Interviewer: The target is a heme-binding protein from a Chloroflexota bacterium, with the sequence MDDTIEQRTLSLSGALRVLDTAVAAAERAGLQVSVAVLGRDGQLKAFASMDGASVLSTETARKKALTVLKVGRATHEFAAELKAAMAAEPELFHGMLAMDGIATFGGGVPINVGGQLVGAVAVSGASSEQDEAIAHKAATMLQGERSSGGGNDGD

The starting minibinder is SSEAELIVKILKAWREGYVEKGLSRSEFLREVLELVRKFLRENPDNKQVRKFEALVERMYNKAKREEAQ

Predicted complex (target, then binder):
Amino acid sequence: MDDTIEQRTLSLSGALRVLDTAVAAAERAGLQVSVAVLGRDGQLKAFASMDGASVLSTETARKKALTVLKVGRATHEFAAELKAAMAAEPELFHGMLAMDGIATFGGGVPINVGGQLVGAVAVSGASSEQDEAIAHKAATMLQGERSSGGGNDGD
Amino acid sequence: SSEAELIVKILKAWREGYVEKGLSRSEFLREVLELVRKFLRENPDNKQVRKFEALVERMYNKAKREEAQ
């Protein structure tokens, strides 16, 4: 066993392509969002705040993307689990959410290439469902082929 | 560490303890309380988390009493 391992991470070129895809999708939808793209180890590789995006969306986009890397899942999956938790323990989880207006909504998506996690992209500033759809489209564009995301152009 | 990271840890504990392992409610709440207290040792001036600690402690003590009956 070596004392080191090799891990793939998103290049700047890849991060910019992911960012451009997200911004273009938001423009087509008439939305004004912030987009954050992180590498595998949480480095901010690319960021854009569209004209008219709120200041709050800046921090929220980065928070969503970092949450993806920490949890290893899209934030909409995390939000679904939170809904179940709130149904089971409403006092606890309502009290928990009062502490912080955190990124527990959709809009953060892992970026996988060749089955490996290489980074995360997140979108903030529209509805949870709109942020998620844009982030998912951007996250899968680098695959570009017949991998698990092959039918993603339906929108 | 931030409140967001604390929240992620609490939800993970709920999934792993409650959903997967079937911990009792008091056992789960004890784990939550430990996470909150660890956060407060590192962030002693956080009033929002201190308010949440008080809530969790009340819930834990109530659950423990009900289970002892």
């Amino acid at each position: 066993m070596d004392d080191t391992i090799e891990q793939r991470t998103l290049s700047l070129s890849g991060a910019l392509r992911v960012l451009d895809t997200a911004v273009a999708a938001a423009e087509r939808a008439g939305l004004q969002v912030s987009v954050a793209v992180l590498g595998r180890d949480g480095q901010l590789k690319a960021f854009a705040s569209m004209d008219g995006a709120s200041v709050l969306s800046t921090e929220t986009a980065r928070k969503k993307a970092l949450t993806v890397l920490k949890v290893g899942r899209a934030t909409h999956e995390f939000a679904a689990e939170l809904k179940a938790a709130m149904a089971a323990e409403p006092e606890l989880f309502h009290g928990m959410l009062a502490m912080d207006g955190i990124a527990t909504f959709g809009g953060g998506v892992p970026i996988n290439v060749g089955g490996q996690l290489v980074g995360a992209v997140a979108v903030s500033g529209a509805s949870s469902e709109q942020d998620e759809a844009i982030a998912h489209k951007a996250a899968t564009m680098l695959q570009g082929e017949r991998s698990s995301g092959g039918g993603n152009d339906g929108d | 560490s931030s409140e967001a990271e604390l929240i992620v840890k609490i939800l993970k504990a709920w999934r792993e303890g409650y959903v997967e392992k079937g911990l009792s409610r008091s056992e789960f709440l004890r784990e939550v309380l430990e996470l909150v207290r660890k956060f407060l040792r590192e962030n002693p001036d956080n009033k929002q988390v201190r308010k949440f600690e008080a809530l969790v402690e009340r819930m834990y003590n109530k659950a423990k009493r009900e289970e002892a009956q």

Designer: All structures and changes in binding here are predictions, not measurements.

Interviewer: What does W14G do in the binder's first helix?

Designer: It is predicted to be harmless. Trp14 lies against the target's Glu81, Ala84, Ala85 and Phe93, while glycine makes no lasting contact. The contacts don't explain why that loss is tolerated. The starting design remains the parent.

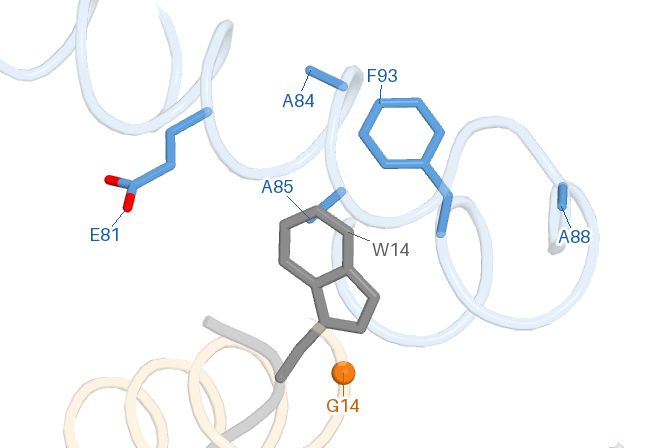
W14G beside Glu81, Ala84, Ala85 and Phe93, with the old side chain gray, the new residue orange and the target's residues blue. In every panel, a dashed line is a polar contact in that particular model; only those that persist from model to model count as bonds in the text.

Interviewer: And L55R, in the third helix?

Designer: The variant ranks level with the parent, which stays. Leu55 rests against the target's Glu91. Arginine could pair with that acid, but only grazes it and Gly95.

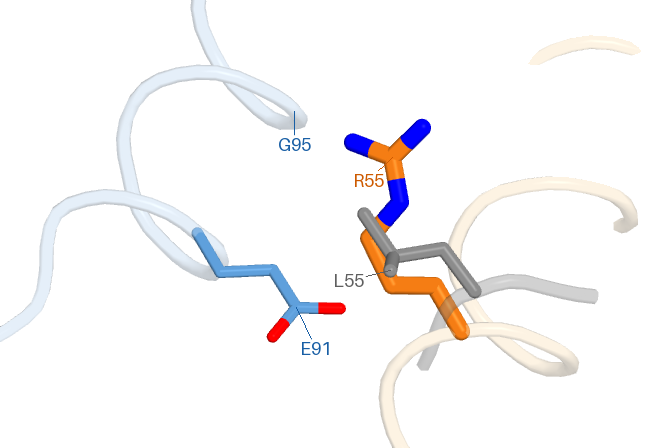
L55R near the target's Glu91 and Gly95.

Interviewer: What about Q48E, in the same helix?

Designer: It makes no real difference to the prediction and is dropped. Gln48 leans on the target's Met99, while glutamate only brushes Met99 and Ala98, so that contact seems to matter little here.

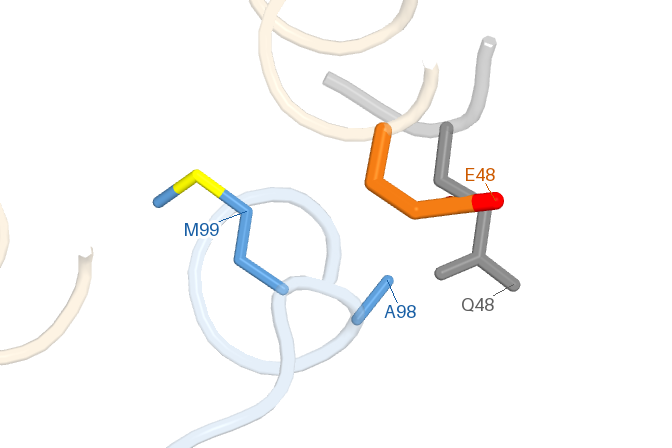
Q48E near the target's Ala98 and Met99.

Interviewer: Suppose the first helix takes E3R, A4T, I7K and W14Y together.

Designer: They come out even in the prediction, and none is kept. Arg3 removes a like-charge pairing with the target's Asp100, but Thr4 loses alanine's backbone hydrogen bond to that residue. Lys7 gives up the target's Ile102, and Tyr14 holds only Ala85 and Phe93. Gains and losses may cancel.

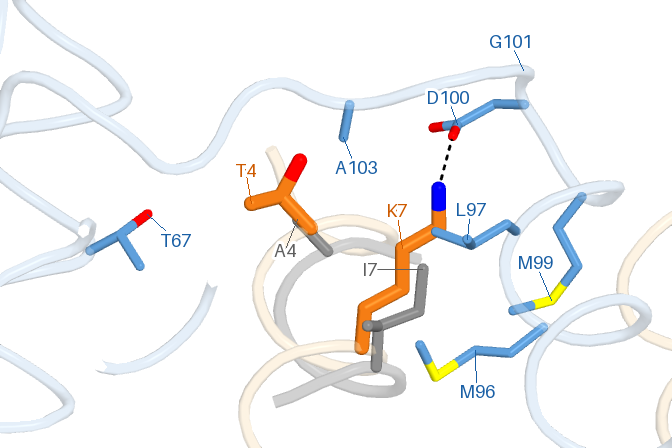
I7K and A4T near the target's Thr67, Met96, Met99 and Asp100.

Interviewer: How does L11F fare, midway along that helix?

Designer: It gives a better predicted binder and becomes the parent. Like leucine, Phe11 meets the target's Phe78, Glu81 and Leu82, though it loses Phe93. The larger ring may fill this mostly hydrophobic patch better. The binder's Glu3 and Gln48 also gain hydrogen bonds to the target's backbone.

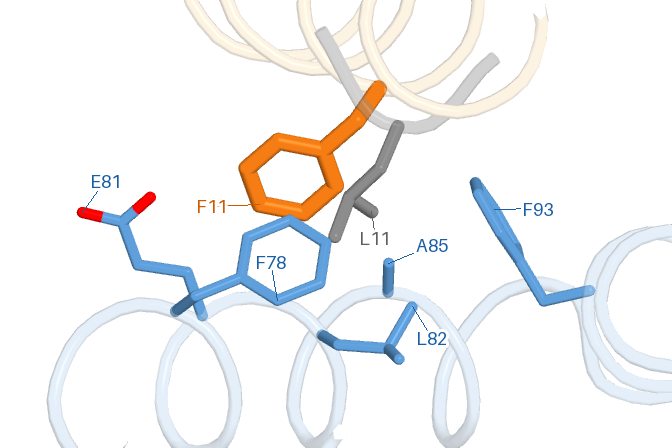
L11F among the target's Phe78, Glu81, Leu82 and Phe93.

Interviewer: What about F11L, R15K, F52Y and M59Y?

Designer: That variant ranks far lower and is discarded. Lys15 keeps arginine's salt bridge to the target's Glu81. In the third helix, Tyr52 and Tyr59 add hydrogen bonds to the target's Leu92 backbone and Glu91, yet these don't rescue it. Undoing Phe11 probably contributes, though the blame can't be divided.

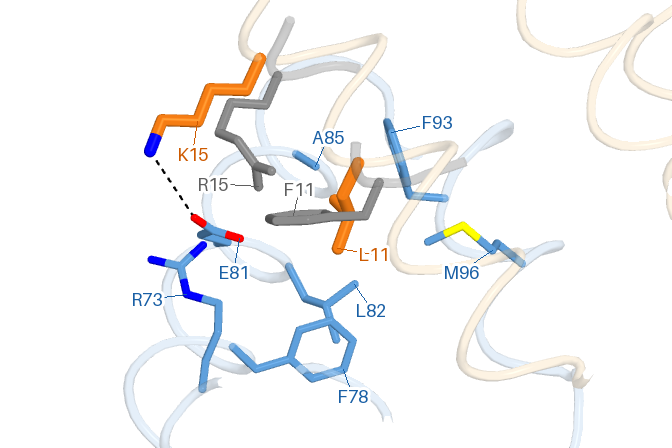
F11L and R15K near the target's Arg73, Phe78, Glu81 and Leu82.

Interviewer: And E3Y, near the binder's N-terminus?

Designer: It is predicted to be harmful, so the parent stands. Tyrosine still touches the target's Met99 but loses glutamate's hydrogen bond to the Asp100 backbone. The binder's Leu6 and Ile7 also slip off Met99, suggesting that the ring fits poorly by this loop.

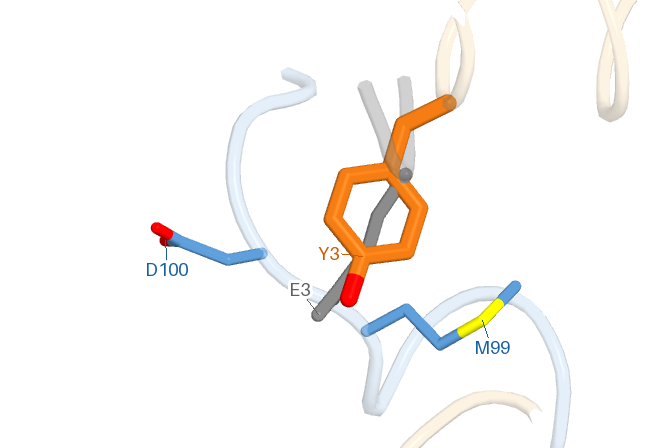
E3Y beside the target's Met99 and Asp100.

Interviewer: What happens with E3Q, I10V, M59L and K62R?

Designer: The combination comes out ahead in the prediction, and all four carry forward. Gln3 keeps the backbone hydrogen bond without bringing a negative charge near the target's Asp100. Val10 still meets the target's Met96, and Leu59 its Glu91 and Leu92. In the third helix, Arg62 forms a salt bridge with Glu91 where lysine had no stable contact. No single mutation can take the credit.

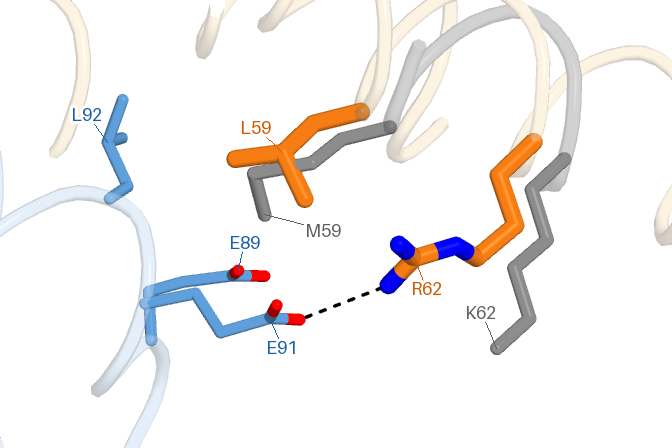
M59L and K62R near the target's Glu91 and Leu92.

Interviewer: How about F11D with Y18Q, both in the first helix?

Designer: The result is a much poorer predicted binder, and neither is kept. Asp11 puts a charge against the target's Phe78 and Leu82, which is probably costly on so greasy a surface. Gln18 also loses tyrosine's contact with the target's Glu89.

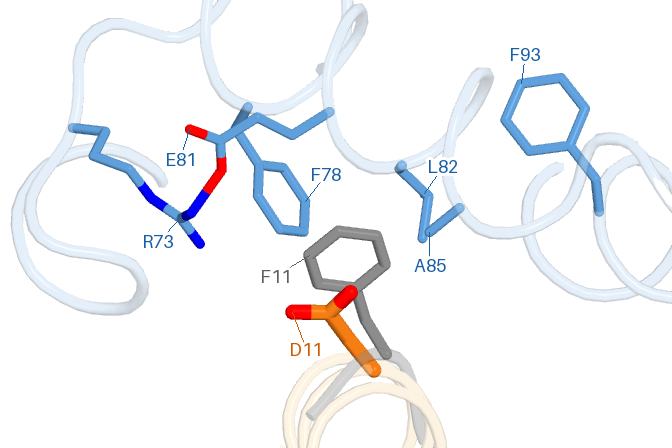
F11D near the target's Phe78, Glu81, Leu82 and Ala85.

Interviewer: And L29V, in the second helix, with F52L?

Designer: The pair falls far behind in the prediction and is dropped. Val29 no longer reaches the target's Leu92. Phe52 spans the target's Leu92, Gly95, Met96 and Met99, whereas leucine touches only the methionines. Both smaller side chains withdraw from Leu92, which may leave it poorly covered.

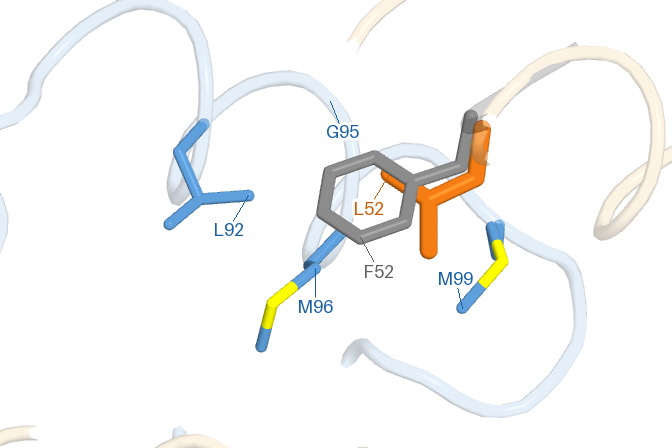
F52L against the target's Leu92, Gly95, Met96 and Met99.

Interviewer: What does E5K do, early in the first helix?

Designer: It is predicted to be very harmful, and the parent keeps Glu5. That acid forms a salt bridge with the target's Lys70. Lysine loses the bridge and is presumably repelled by the like charge.

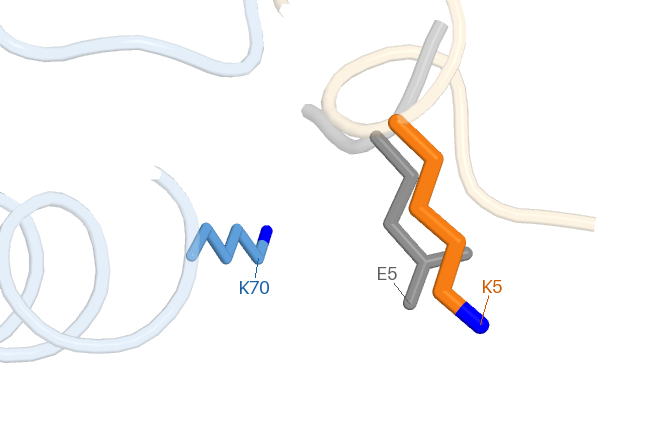
E5K near the target's Lys70.

Interviewer: What about Q3N with F11L?

Designer: This ranks lower and is set aside. Asn3 preserves the hydrogen bond to the target's Asp100 backbone, while Leu11 trades the target's Ala85 for Phe93. The binder's Glu5 also loses its salt bridge. The result fits the earlier preference for Phe11, though Asn3 may contribute.

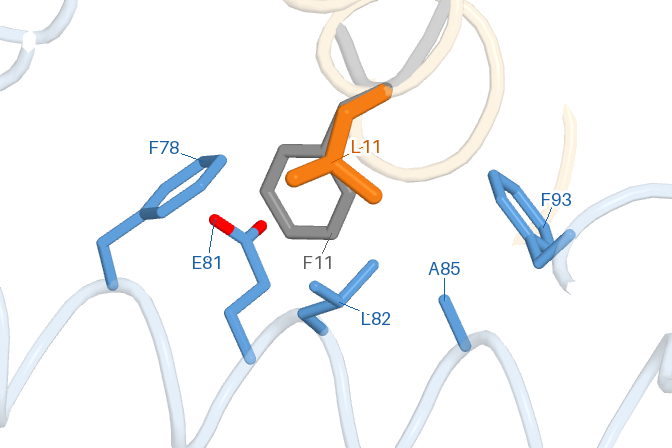
F11L among the target's Phe78, Glu81, Ala85 and Phe93.

Interviewer: And W14G on the current parent?

Designer: This time it comes out behind in the prediction, so Trp14 stays. The ring covers the target's Ala84, Ala85 and Phe93, while glycine only skims Ala85 and Met86. The binder's second helix also loses contacts with Glu89 and Leu92. Tryptophan's value apparently depends on the surrounding interface.

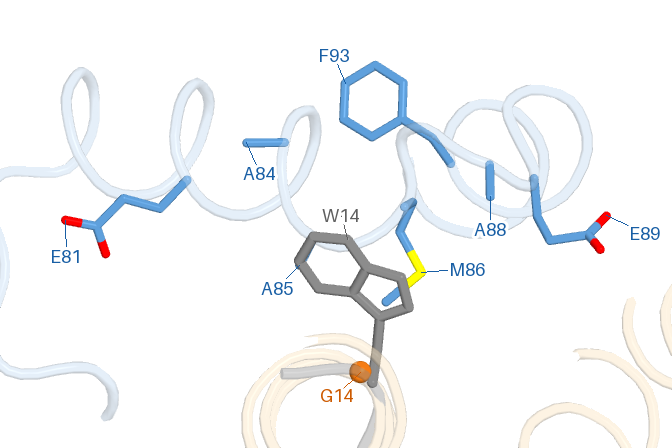
W14G near the target's Ala84, Ala85, Met86 and Phe93.

Interviewer: What does E5D change?

Designer: It ranks higher and becomes the parent. Aspartate makes the same salt bridge with the target's Lys70 that glutamate does. The shorter side chain might hold it with less flexibility, but the contacts alone don't explain the gain.

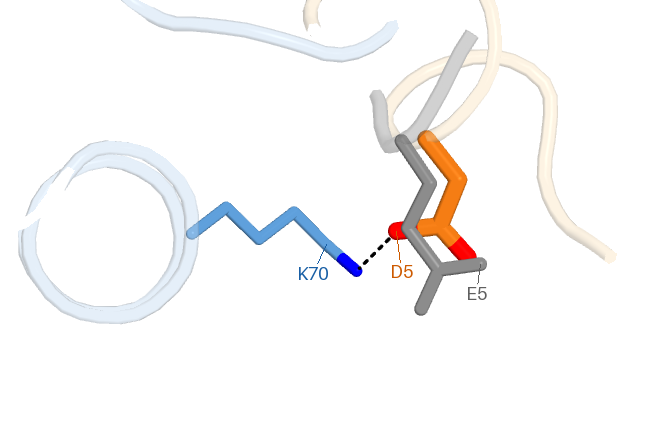
E5D beside the target's Lys70.

Interviewer: Consider Y18F, V49T, L55F and L59K.

Designer: Together they make a far poorer predicted binder and are discarded. Phe18 loses a faint contact with the target's Glu89, Thr49 stays on its Met99, and Phe55 settles against Glu91 and Leu92. Lys59 gains a salt bridge to Glu91 but surrenders leucine's contact with Leu92, possibly a bad trade. The binder's Gln3 also loses its hydrogen bond, so the cause is uncertain.

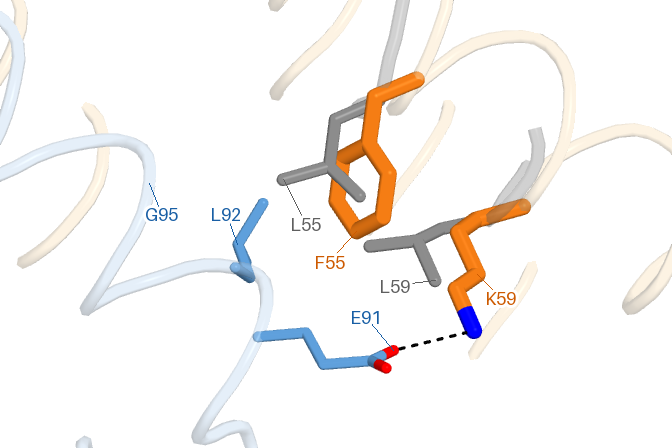
L55F and L59K near the target's Glu91, Leu92 and Gly95.

Interviewer: How do K12F and L29F fare?

Designer: The pair is predicted to be helpful, and both join the parent. In the first helix, Phe12 lies against the target's Arg73, where lysine made no lasting contact. An aromatic ring can suit arginine better than another positive charge does. Phe29 keeps the target's Leu92 and extends to Glu89. Either or both could account for the gain.

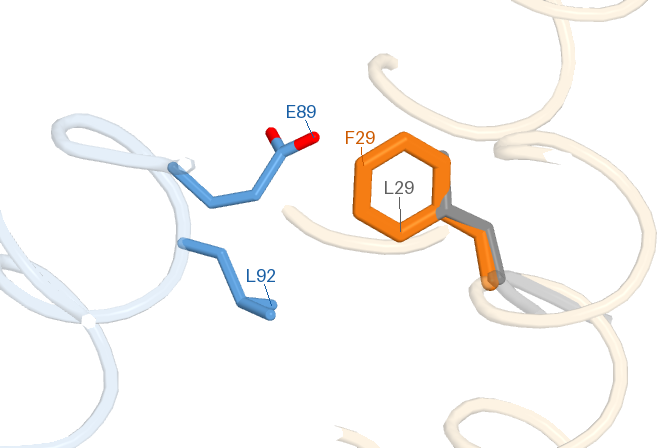
L29F beside the target's Glu89 and Leu92.

Interviewer: And V8I, W14G, E27D and Q48E?

Designer: They rank much lower, leaving the parent in place. Ile8 keeps valine's contacts with the target's Lys70 and Val71, and position 27, in the second helix, stays off the interface. Gly14 forfeits tryptophan's broad contact. Glu48 keeps a hydrogen bond to the target's Asp100 backbone but loses glutamine's bond to the side chain, placing acid near acid. Those last two mutations are the likeliest causes.

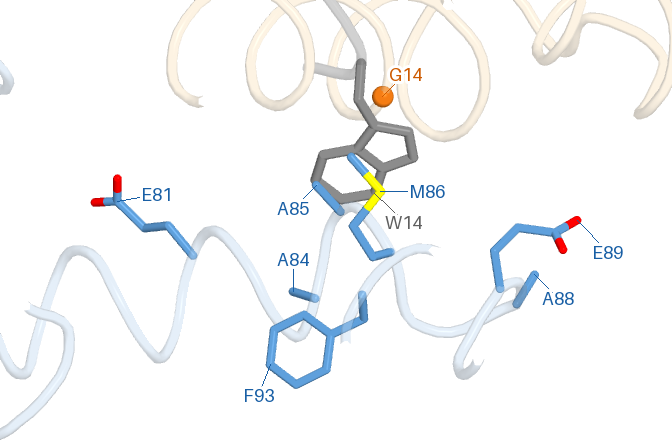
W14G near the target's Ala84, Ala85, Ala88 and Phe93.

Interviewer: What about F52L alone?

Designer: It comes out far behind in the prediction and is not kept. Leucine again holds the target's Met96 and Met99 but loses Leu92 and Gly95. Lacking a side chain, Gly95 probably leaves a flat surface that a ring covers better.

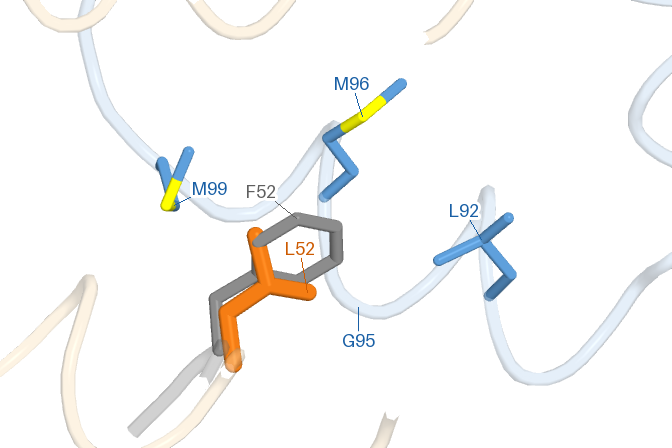
F52L near the target's Leu92, Gly95, Met96 and Met99.

Interviewer: And R62K?

Designer: That is predicted to be harmless, and the parent stays. Lysine loses arginine's salt bridge to the target's Glu91, suggesting that this bridge adds little.

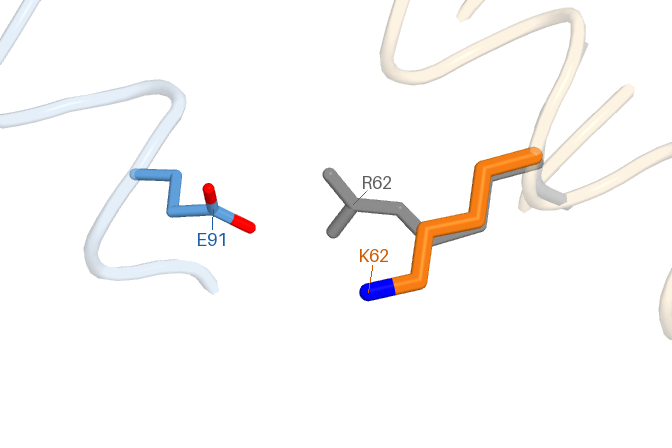
R62K near the target's Glu91.

Interviewer: Which design is best overall?

Designer: The one carrying E3Q, E5D, I10V, L11F, K12F, L29F, M59L and K62R. It is a far better predicted binder than the start, with a confidently modelled interface. Its sequence is SSQADLIVKVFFAWREGYVEKGLSRSEFFREVLELVRKFLRENPDNKQVRKFEALVERLYNRAKREEAQ

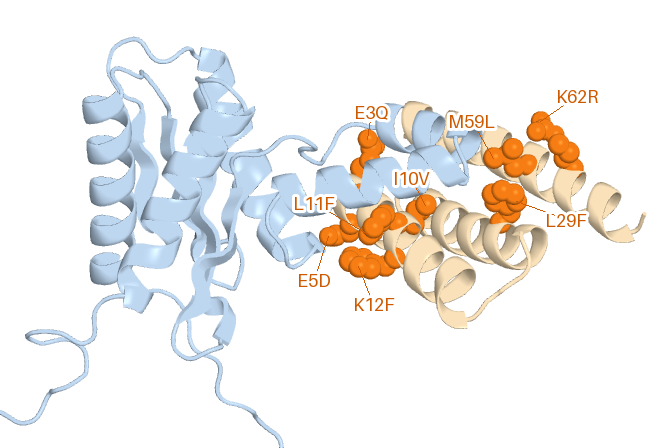
The final complex, with the target pale blue, the binder pale orange and side chains that differ from the start as orange spheres.

Interviewer: What does this target want from a binder?

Designer: The predictions favor aromatic rings on its hydrophobic helical surface. The clearest cases are the binder's Phe11, against the target's Phe78 and Leu82, and Phe52, across Leu92, Gly95, Met96 and Met99. In the later designs, Trp14 also matters, over the target's alanines and Phe93. The binder's Phe12 and Phe29 are supported only as a pair.

At the edges, the predictions favor an acid at binder position 5, preferably aspartate, facing the target's Lys70. The best design also has glutamines at 3 and 48 that hydrogen-bond to the target's Asp100, though their separate value is unproven.

They argue against shrinking the key rings, a lysine at 5, a tyrosine at 3 and probably a charge at 11. Salt bridges to the target's Glu91 seem to count for less than keeping its Leu92 covered with hydrophobic side chains.